# A helical minibinder against the aphid protein ACYPI22560

A phenylalanine stands out on the binding site of ACYPI22560, a protein from Aphidomorpha, where side chains from a 64-residue minibinder gather around its ring. All structures and outcomes here are computed, so every change in binding is a prediction and not a measurement.

Target sequence: MKAYCLQNGKYLGVSYFTNIKNIKWLKDNMSSIFKDKSPVLISRRLVVDPFQIVVAVNNAYLSSENSCMKTKSLANEILFNLSSSKNITQSLKDTSANDQDDDMIVVIISKYSNVPEMKIFQEKCITGCETNISEITENIDENYIKSYYRISQIESGNSSLLDSIVTRIACKTLTM

Starting binder: MRALRRDRFRTQARIIIDLIREEMNEDDDDDDDDDPSDEELEEKLLHVYEEVYILRQRYLRSAA

The predicted pose of the binder on its target:
Amino acid sequence: MKAYCLQNGKYLGVSYFTNIKNIKWLKDNMSSIFKDKSPVLISRRLVVDPFQIVVAVNNAYLSSENSCMKTKSLANEILFNLSSSKNITQSLKDTSANDQDDDMIVVIISKYSNVPEMKIFQEKCITGCETNISEITENIDENYIKSYYRISQIESGNSSLLDSIVTRIACKTLTM
Amino acid sequence: MRALRRDRFRTQARIIIDLIREEMNEDDDDDDDDDPSDEELEEKLLHVYEEVYILRQRYLRSAA
Repeated sequence: MKAYCLQNGKYLGVSYFTNIKNIKWLKDNMSSIFKDKSPVLISRRLVVDPFQIVVAVNNAYLSSENSCMKTKSLANEILFNLSSSKNITQSLKDTSANDQDDDMIVVIISKYSNVPEMKIFQEKCITGCETNISEITENIDENYIKSYYRISQIESGNSSLLDSIVTRIACKTLTM
Repeated sequence: MRALRRDRFRTQARIIIDLIREEMNEDDDDDDDDDPSDEELEEKLLHVYEEVYILRQRYLRSAA
């Protein structure tokens, strides 16, 4: 797990899990167990670096503070913001962990820098193994990601893949 | 922030503005009479880029 300090003084815990056996059960039960502190269950397919999640979380807090969230929960708002699409249903489908996946990124917001909620999640909820988060960056399908975010060859020559993604995520508030 | 960085910002900003305009045209529910001008979008993009830069510096310090 890596933890990042947010602007509001809370901490974002990011963990990568593999060999997961119960993604569907997790998707069905996190809200009832954690309420408004539900872990965000993110598909690894669109993520090149945890920073794009940090930007999506920052946008979700801005929307919450301004009472202009597009979704009913902070978890779904983060998933929505991680996509470049204005279509909420398609965005959640694209960014959420899929039932048939065996890996995913899990994000938890905590008031504590060691994010103890992640340890609880690992011990009591997920059937799977925590893996070094650097493995996300080593097995990226760049062509799929460029196609999803509509990143042209011209833009690829002008900015890094991560910069192109985070610009689109950060700019979602401009299209709403 | 120097002249060279300004040129890359303007190039990237044009790309993003064009994508925003494409999404506005593809969404038939976007009947907003108050659609922002290119100049308004460029100004907002500058602020977004400054915010992303600050977030990235904090992120890199946390990752170190």

That phenylalanine is the target's Phe51, and the binder's second helix meets it with Val52, Leu55, Arg56 and Tyr59. The binder's first helix runs past the target's Asn158, Glu155 and Arg150. Each candidate is made from the best design so far, called the parent, and compared with it.

## The second helix and the target's Phe51

E51L is predicted to be neutral. The binder's Glu51 has no steady contact with the target, and leucine in its place only grazes the target's Asn58 and Leu62. The position probably lies too far toward the rim for a hydrophobic side chain to bury much surface. The starting design remains the parent.

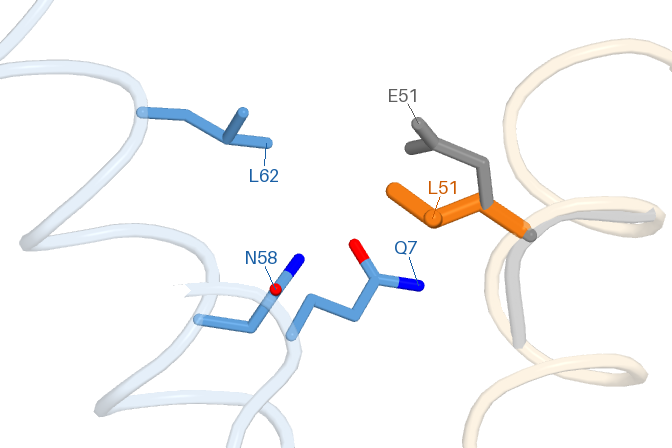
E51L near the target's Gln7, Asn58 and Leu62, with the old side chain in gray, the new one in orange and target residues in blue. Throughout, dashed lines are the polar contacts of just the one model drawn; the text counts only contacts that most of the models share.

The Y59L candidate is predicted to bind more weakly and is set aside. The binder's Tyr59 lies against the target's Tyr4, Pro50, Phe51 and Val54 and hydrogen-bonds to Asp49. Leucine gives up Pro50 and the hydrogen bond, and the binder's Thr11 and Ser62 lose their packing too. A broad ring seems to fill this site better than a shorter, branched chain.

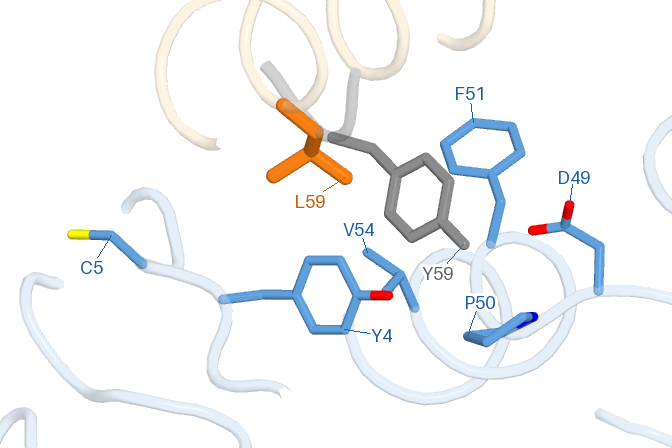
Y59L among the target's Tyr4, Asp49, Pro50, Phe51 and Val54.

For E23Q/V52L, the predicted effect is positive. The binder's Val52 rests on the target's Phe51, whereas the longer leucine reaches a hydrophobic patch formed by Val55, Val166 and Ala170. The binder's Gln23 settles against the target's Thr175, which glutamate only brushed, and the binder's Arg8 gains a backbone hydrogen bond to the target's Asn158. Closer packing is a plausible reason, though neither mutation is tested alone. Both are carried forward in the new parent.

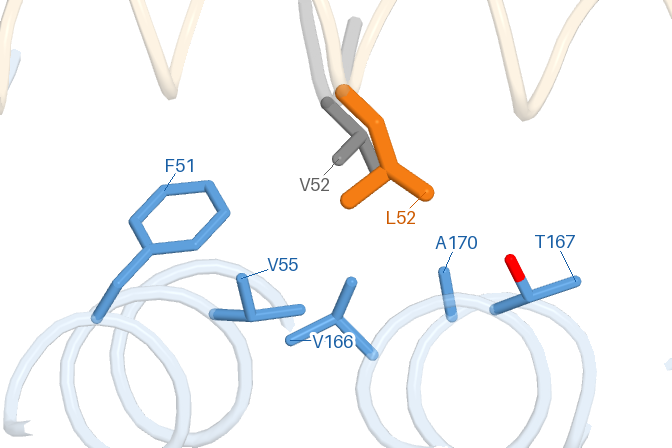
V52L with the target's Phe51, Val55, Val166 and Ala170.

L52K/R56L is predicted to be strongly deleterious and is dropped. The binder's Lys52 forms a salt bridge with the target's Asp163 and a hydrogen bond to Thr167, but leaves Val55 and Ala170. The binder's Leu56 touches the target's Phe51, as arginine did, while first-helix contacts with the target's Asn158 are lost. The new polar bonds may not repay the cost of bringing a charge to a hydrophobic patch, although R56L could share the blame.

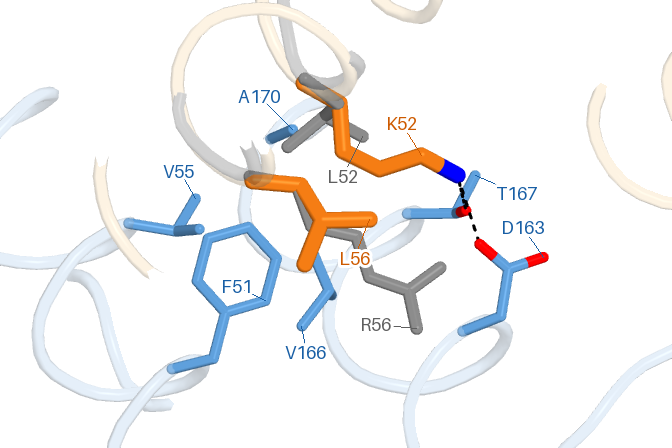
L52K/R56L with the target's Phe51, Asp163, Val166 and Thr167.

## Around the target's Asn58 and Thr167

R8E/L55R is expected to hurt. The binder's Glu8 keeps none of arginine's hold on the target's Asn158. At binder position 55, arginine still meets the target's Phe51 and Asn58 but no longer covers Val54 and Val55, nonpolar side chains that should suit leucine better. Either loss could matter, and a new contact from the binder's Met1 to the target's Asp163 apparently does not compensate. The parent stays.

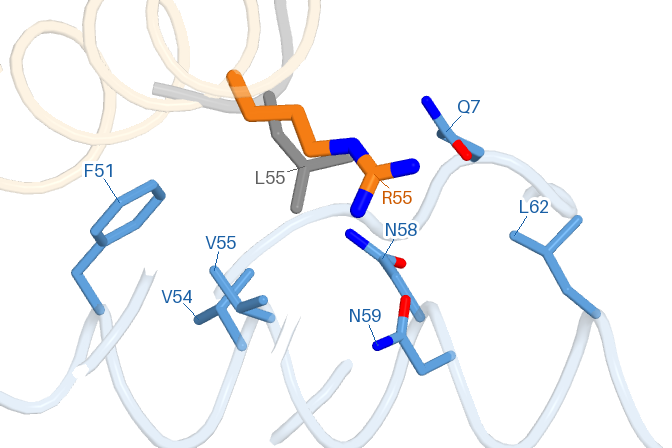
L55R beside the target's Phe51, Val54, Val55 and Asn58.

With I16T, the predicted effect is negative, so isoleucine is kept. The binder's Ile16 sits against the target's Thr167 and Arg168, while the smaller, more polar threonine scarcely reaches Thr167. The binder's Arg8, Thr11 and Gln12 also lose contacts with the target's Asn158 and Glu155, which suggests that Ile16 helps seat the first helix.

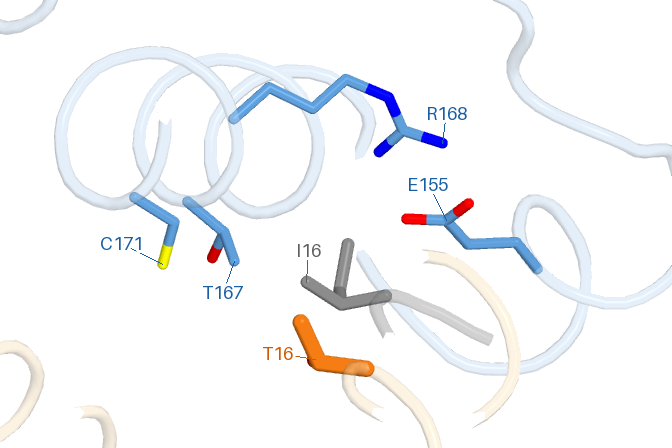
I16T with the target's Glu155, Thr167, Arg168 and Cys171.

R58E/Y59F leaves predicted binding about where it was and is not adopted. The binder's Phe59 keeps the ring packing against the target's Tyr4, Pro50, Phe51 and Val54, but cannot make tyrosine's hydrogen bonds. Meanwhile the binder's Glu58 hydrogen-bonds to the target's Gln7, and the binder's Ser62 to the backbone of the target's Cys5. Taken with Y59L, this hints that the ring matters more than its hydroxyl, though the new bonds could be masking a loss.

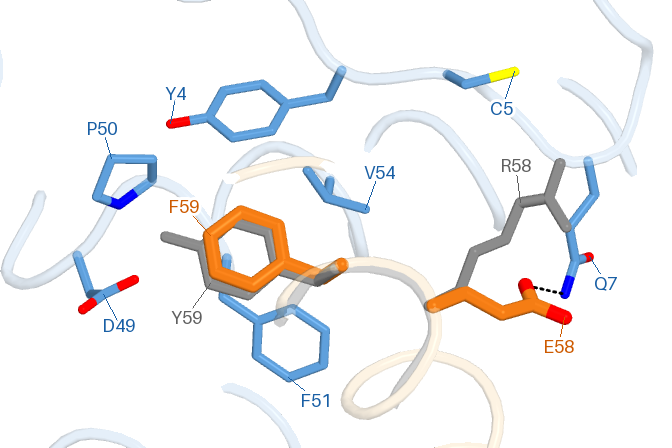
R58E/Y59F with the target's Tyr4, Cys5, Gln7, Asp49 and Phe51.

The L52Y/R58K candidate is predicted to bind far more weakly and is discarded. It yields no reliable model of the complex, so its contacts cannot explain the result. Tyrosine may be too bulky for the space that the binder's Leu52 occupies, but the parent's contact between binder Arg58 and target Gln7 is also at stake.

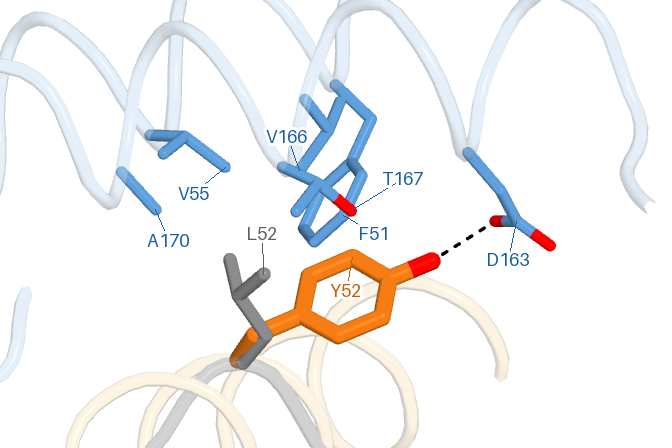
L52Y with the target's Phe51, Val55, Val166 and Ala170.

L55I makes no appreciable difference to predicted binding, and leucine stays. Isoleucine keeps the target's Phe51 and Asn58 but gives up Val54 and Val55, while the binder's Arg58 gains packing against the target's Cys5 and Leu6. The changes may offset each other. Since R8E/L55R gives up the same valines, that loss alone is an uncertain explanation for its result.

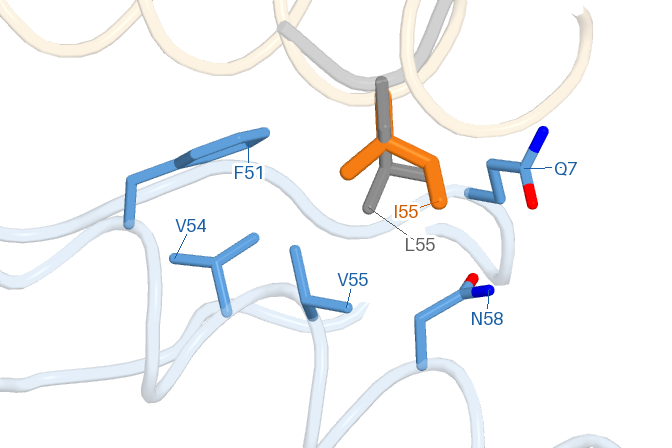
L55I beside the target's Phe51, Val54, Val55 and Asn58.

## The first helix, from the target's Asn158 to Arg150

R8Y/I20V has a large negative predicted effect and goes no further. The binder's Tyr8 only skims the target's Asn158, Ser159 and Asp163, without the backbone hydrogen bond seen with arginine. The binder's Val20, a carbon smaller than isoleucine, keeps the target's Thr175 but loses Leu174. The binder's Thr11 and Gln12 also let go of their partners, so the mutations together appear to loosen much of the first helix.

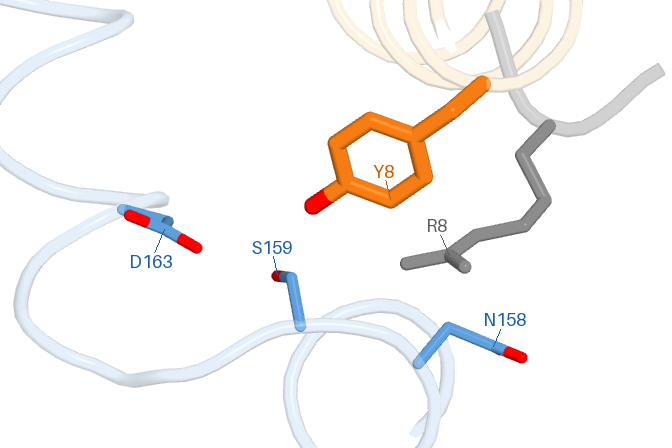
R8Y near the target's Asn158, Ser159 and Asp163, with the old binder laid onto the new pose.

Q23D is expected neither to help nor to hurt. The binder's Gln23 leans on the target's Thr175, whereas aspartate forms a salt bridge with the target's Arg150. The trade looks even, perhaps because charges must shed water in order to pair. The parent keeps glutamine.

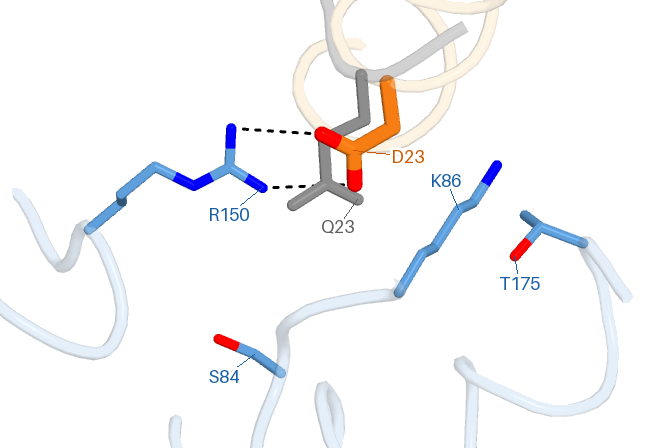
Q23D among the target's Ser84, Lys86, Arg150 and Thr175.

L19I is predicted to be deleterious and is not retained. The binder's Leu19 makes only glancing contact with the target's Arg150 and Arg168, and isoleucine with Arg168 alone, so the local contacts explain little. Farther along, hydrogen bonds to the target's Asn158 and Glu155 disappear. Branching next to the backbone, which helices tolerate less well, may shift how the first helix sits.

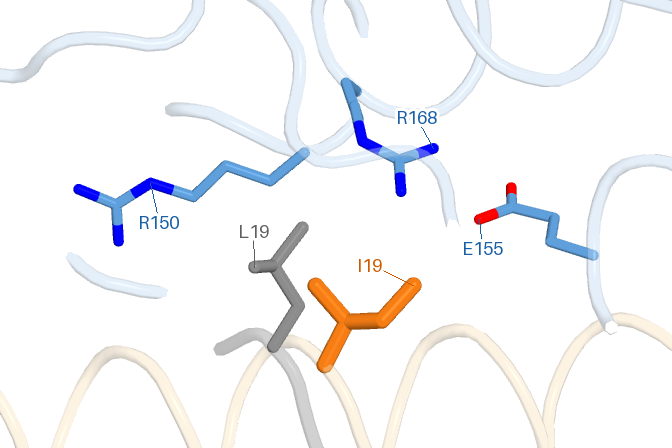
L19I with the target's Arg150, Glu155 and Arg168.

## The surface between the target's Ala170 and Phe51

Y49F/L52S is predicted to bind more weakly than the parent, which stands. The binder's Phe49 keeps tyrosine's contact with the target's Thr167 and adds Cys171. The binder's Ser52, however, hardly reaches the target's Phe51 and Ala170, and first-helix contacts with Asn158 and Glu155 thin out. A small polar residue probably leaves the hydrophobic patch underfilled, although its effect cannot be separated from that of Y49F.

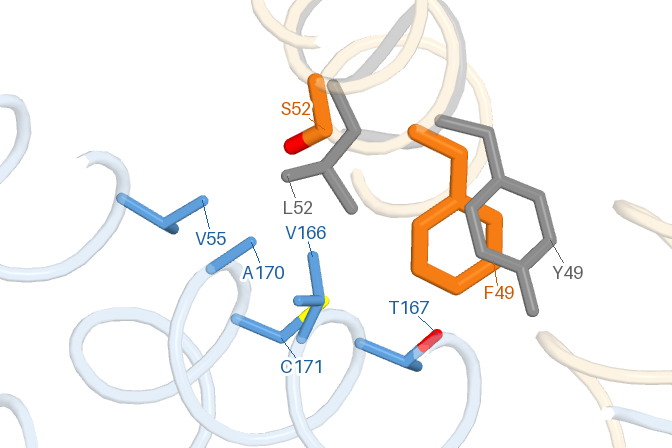
Y49F/L52S with the target's Val55, Val166, Thr167, Ala170 and Cys171.

The predicted effect of R8K/R56T is negative, and neither mutation is kept. Lysine preserves the charge at binder position 8 but finds no steady partner, so charge alone does not appear to secure the target's Asn158. At binder position 56, the short threonine only grazes the target's Phe51, where arginine's long chain lay against it. Either change could account for the decline.

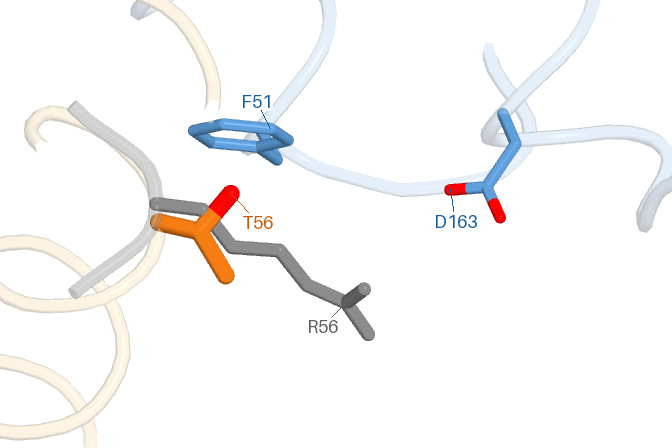
R56T beside the target's Phe51 and Asp163.

I15G/R56Y is expected to hurt, leaving the parent in place. The binder's Tyr56 still packs against the target's Phe51. Glycine at binder position 15 removes a side chain that rested on the target's Glu155, and the binder's Gln12 and Arg8 lose their hydrogen bonds to the target. Glycine also tends to destabilize helices, which would fit these losses, but a cost from Tyr56 is not excluded.

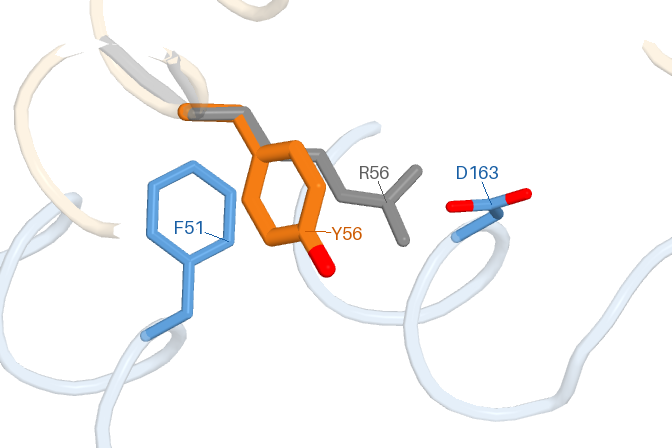
R56Y beside the target's Phe51 and Asp163.

## Around the target's Thr175 and Arg168

Q23S is predicted to be neutral and is not carried forward. Serine keeps glutamine's contact with the target's Thr175 and adds a hydrogen bond to the target's Lys86. Glutamine, aspartate and serine fare alike at binder position 23, probably because this edge of the site offers a choice of polar partners.

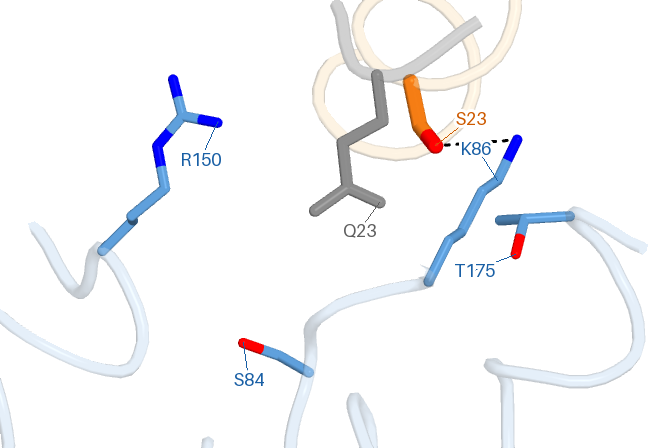
Q23S among the target's Ser84, Lys86, Arg150 and Thr175.

With I20F/L52P, the binder is predicted to bind far more weakly, and the candidate is dropped. It cannot be placed on the target with confidence, so only general chemistry offers a reason. Proline at binder position 52 lacks the backbone hydrogen that a helix needs, and phenylalanine at position 20 may crowd the target's Leu174 and Thr175.

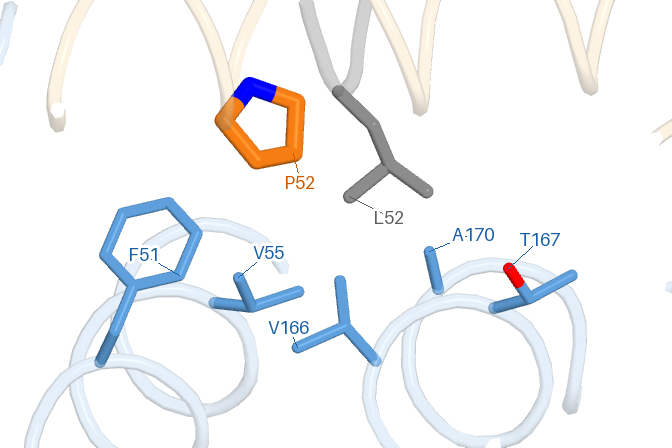
L52P with the target's Phe51, Val55, Val166 and Ala170.

The L19Y candidate is predicted to bind more tightly and becomes the parent. Where leucine only brushed the target's Arg168, the binder's Tyr19 packs against it. The binder's Ile16 gives up its own contact with that arginine, while binder Ile20 gains target Cys171 and binder Met24 gains target Thr175. Aromatic rings pair well with arginine's flat, charged end, and tyrosine's reach may supply what leucine and isoleucine both lack.

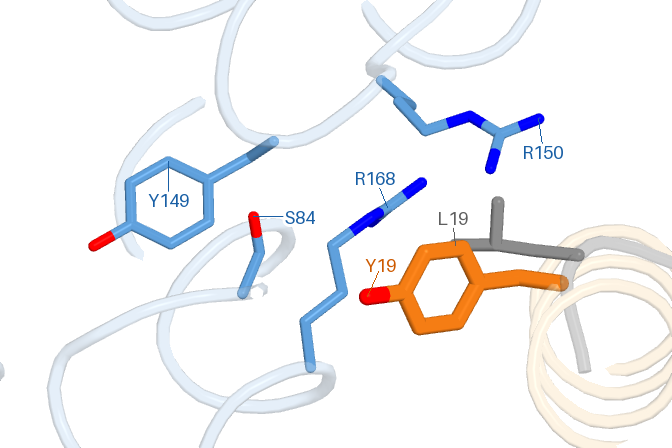
L19Y with the target's Ser84, Tyr149, Arg150 and Arg168.

## The whole interface

The best design carries L19Y/E23Q/V52L. It is predicted to bind far more tightly than the starting design, and its interface is modelled with confidence.

Final binder: MRALRRDRFRTQARIIIDYIREQMNEDDDDDDDDDPSDEELEEKLLHVYEELYILRQRYLRSAA

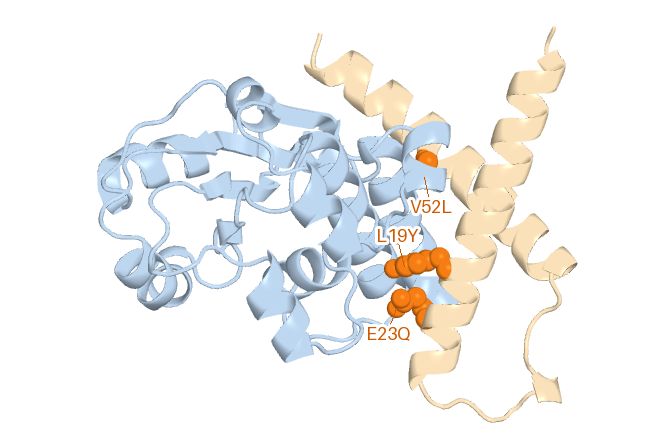
The final complex, with the target in pale blue, the binder in pale orange and the side chains changed by L19Y/E23Q/V52L as orange spheres.

On the binder's second helix, the predictions favor nonpolar packing around the target's Phe51. Leucine is the preferred residue at binder position 52, where it reaches the target's Val55, Val166 and Ala170. Candidates with lysine, tyrosine, serine or proline there all fare worse, though each carries another mutation. Binder position 59 appears to need an aromatic ring, and position 55 accepts leucine or isoleucine. The binder's Arg56, which in the final model lies on the target's Phe51 and pairs with Asp163, is the safest choice at its position, although it is never varied alone.

On the binder's first helix, the predictions favor tyrosine at position 19 against the target's Arg168, and isoleucine over threonine at position 16 against Thr167. They also lean toward keeping the binder's Arg8, Ile15 and Ile20, on the evidence of paired mutations. Contacts from the binder's Arg8, Thr11 and Gln12 to the target's Asn158 and Glu155 often vanish in candidates predicted to be weaker, even when the mutation is far away. Binder positions 23 and 51 tolerate the single changes tried. The predictions argue against shrinking the side chains that pack on the target, putting charge or excess bulk into the hydrophobic patch, and placing glycine or proline within the contacting helices.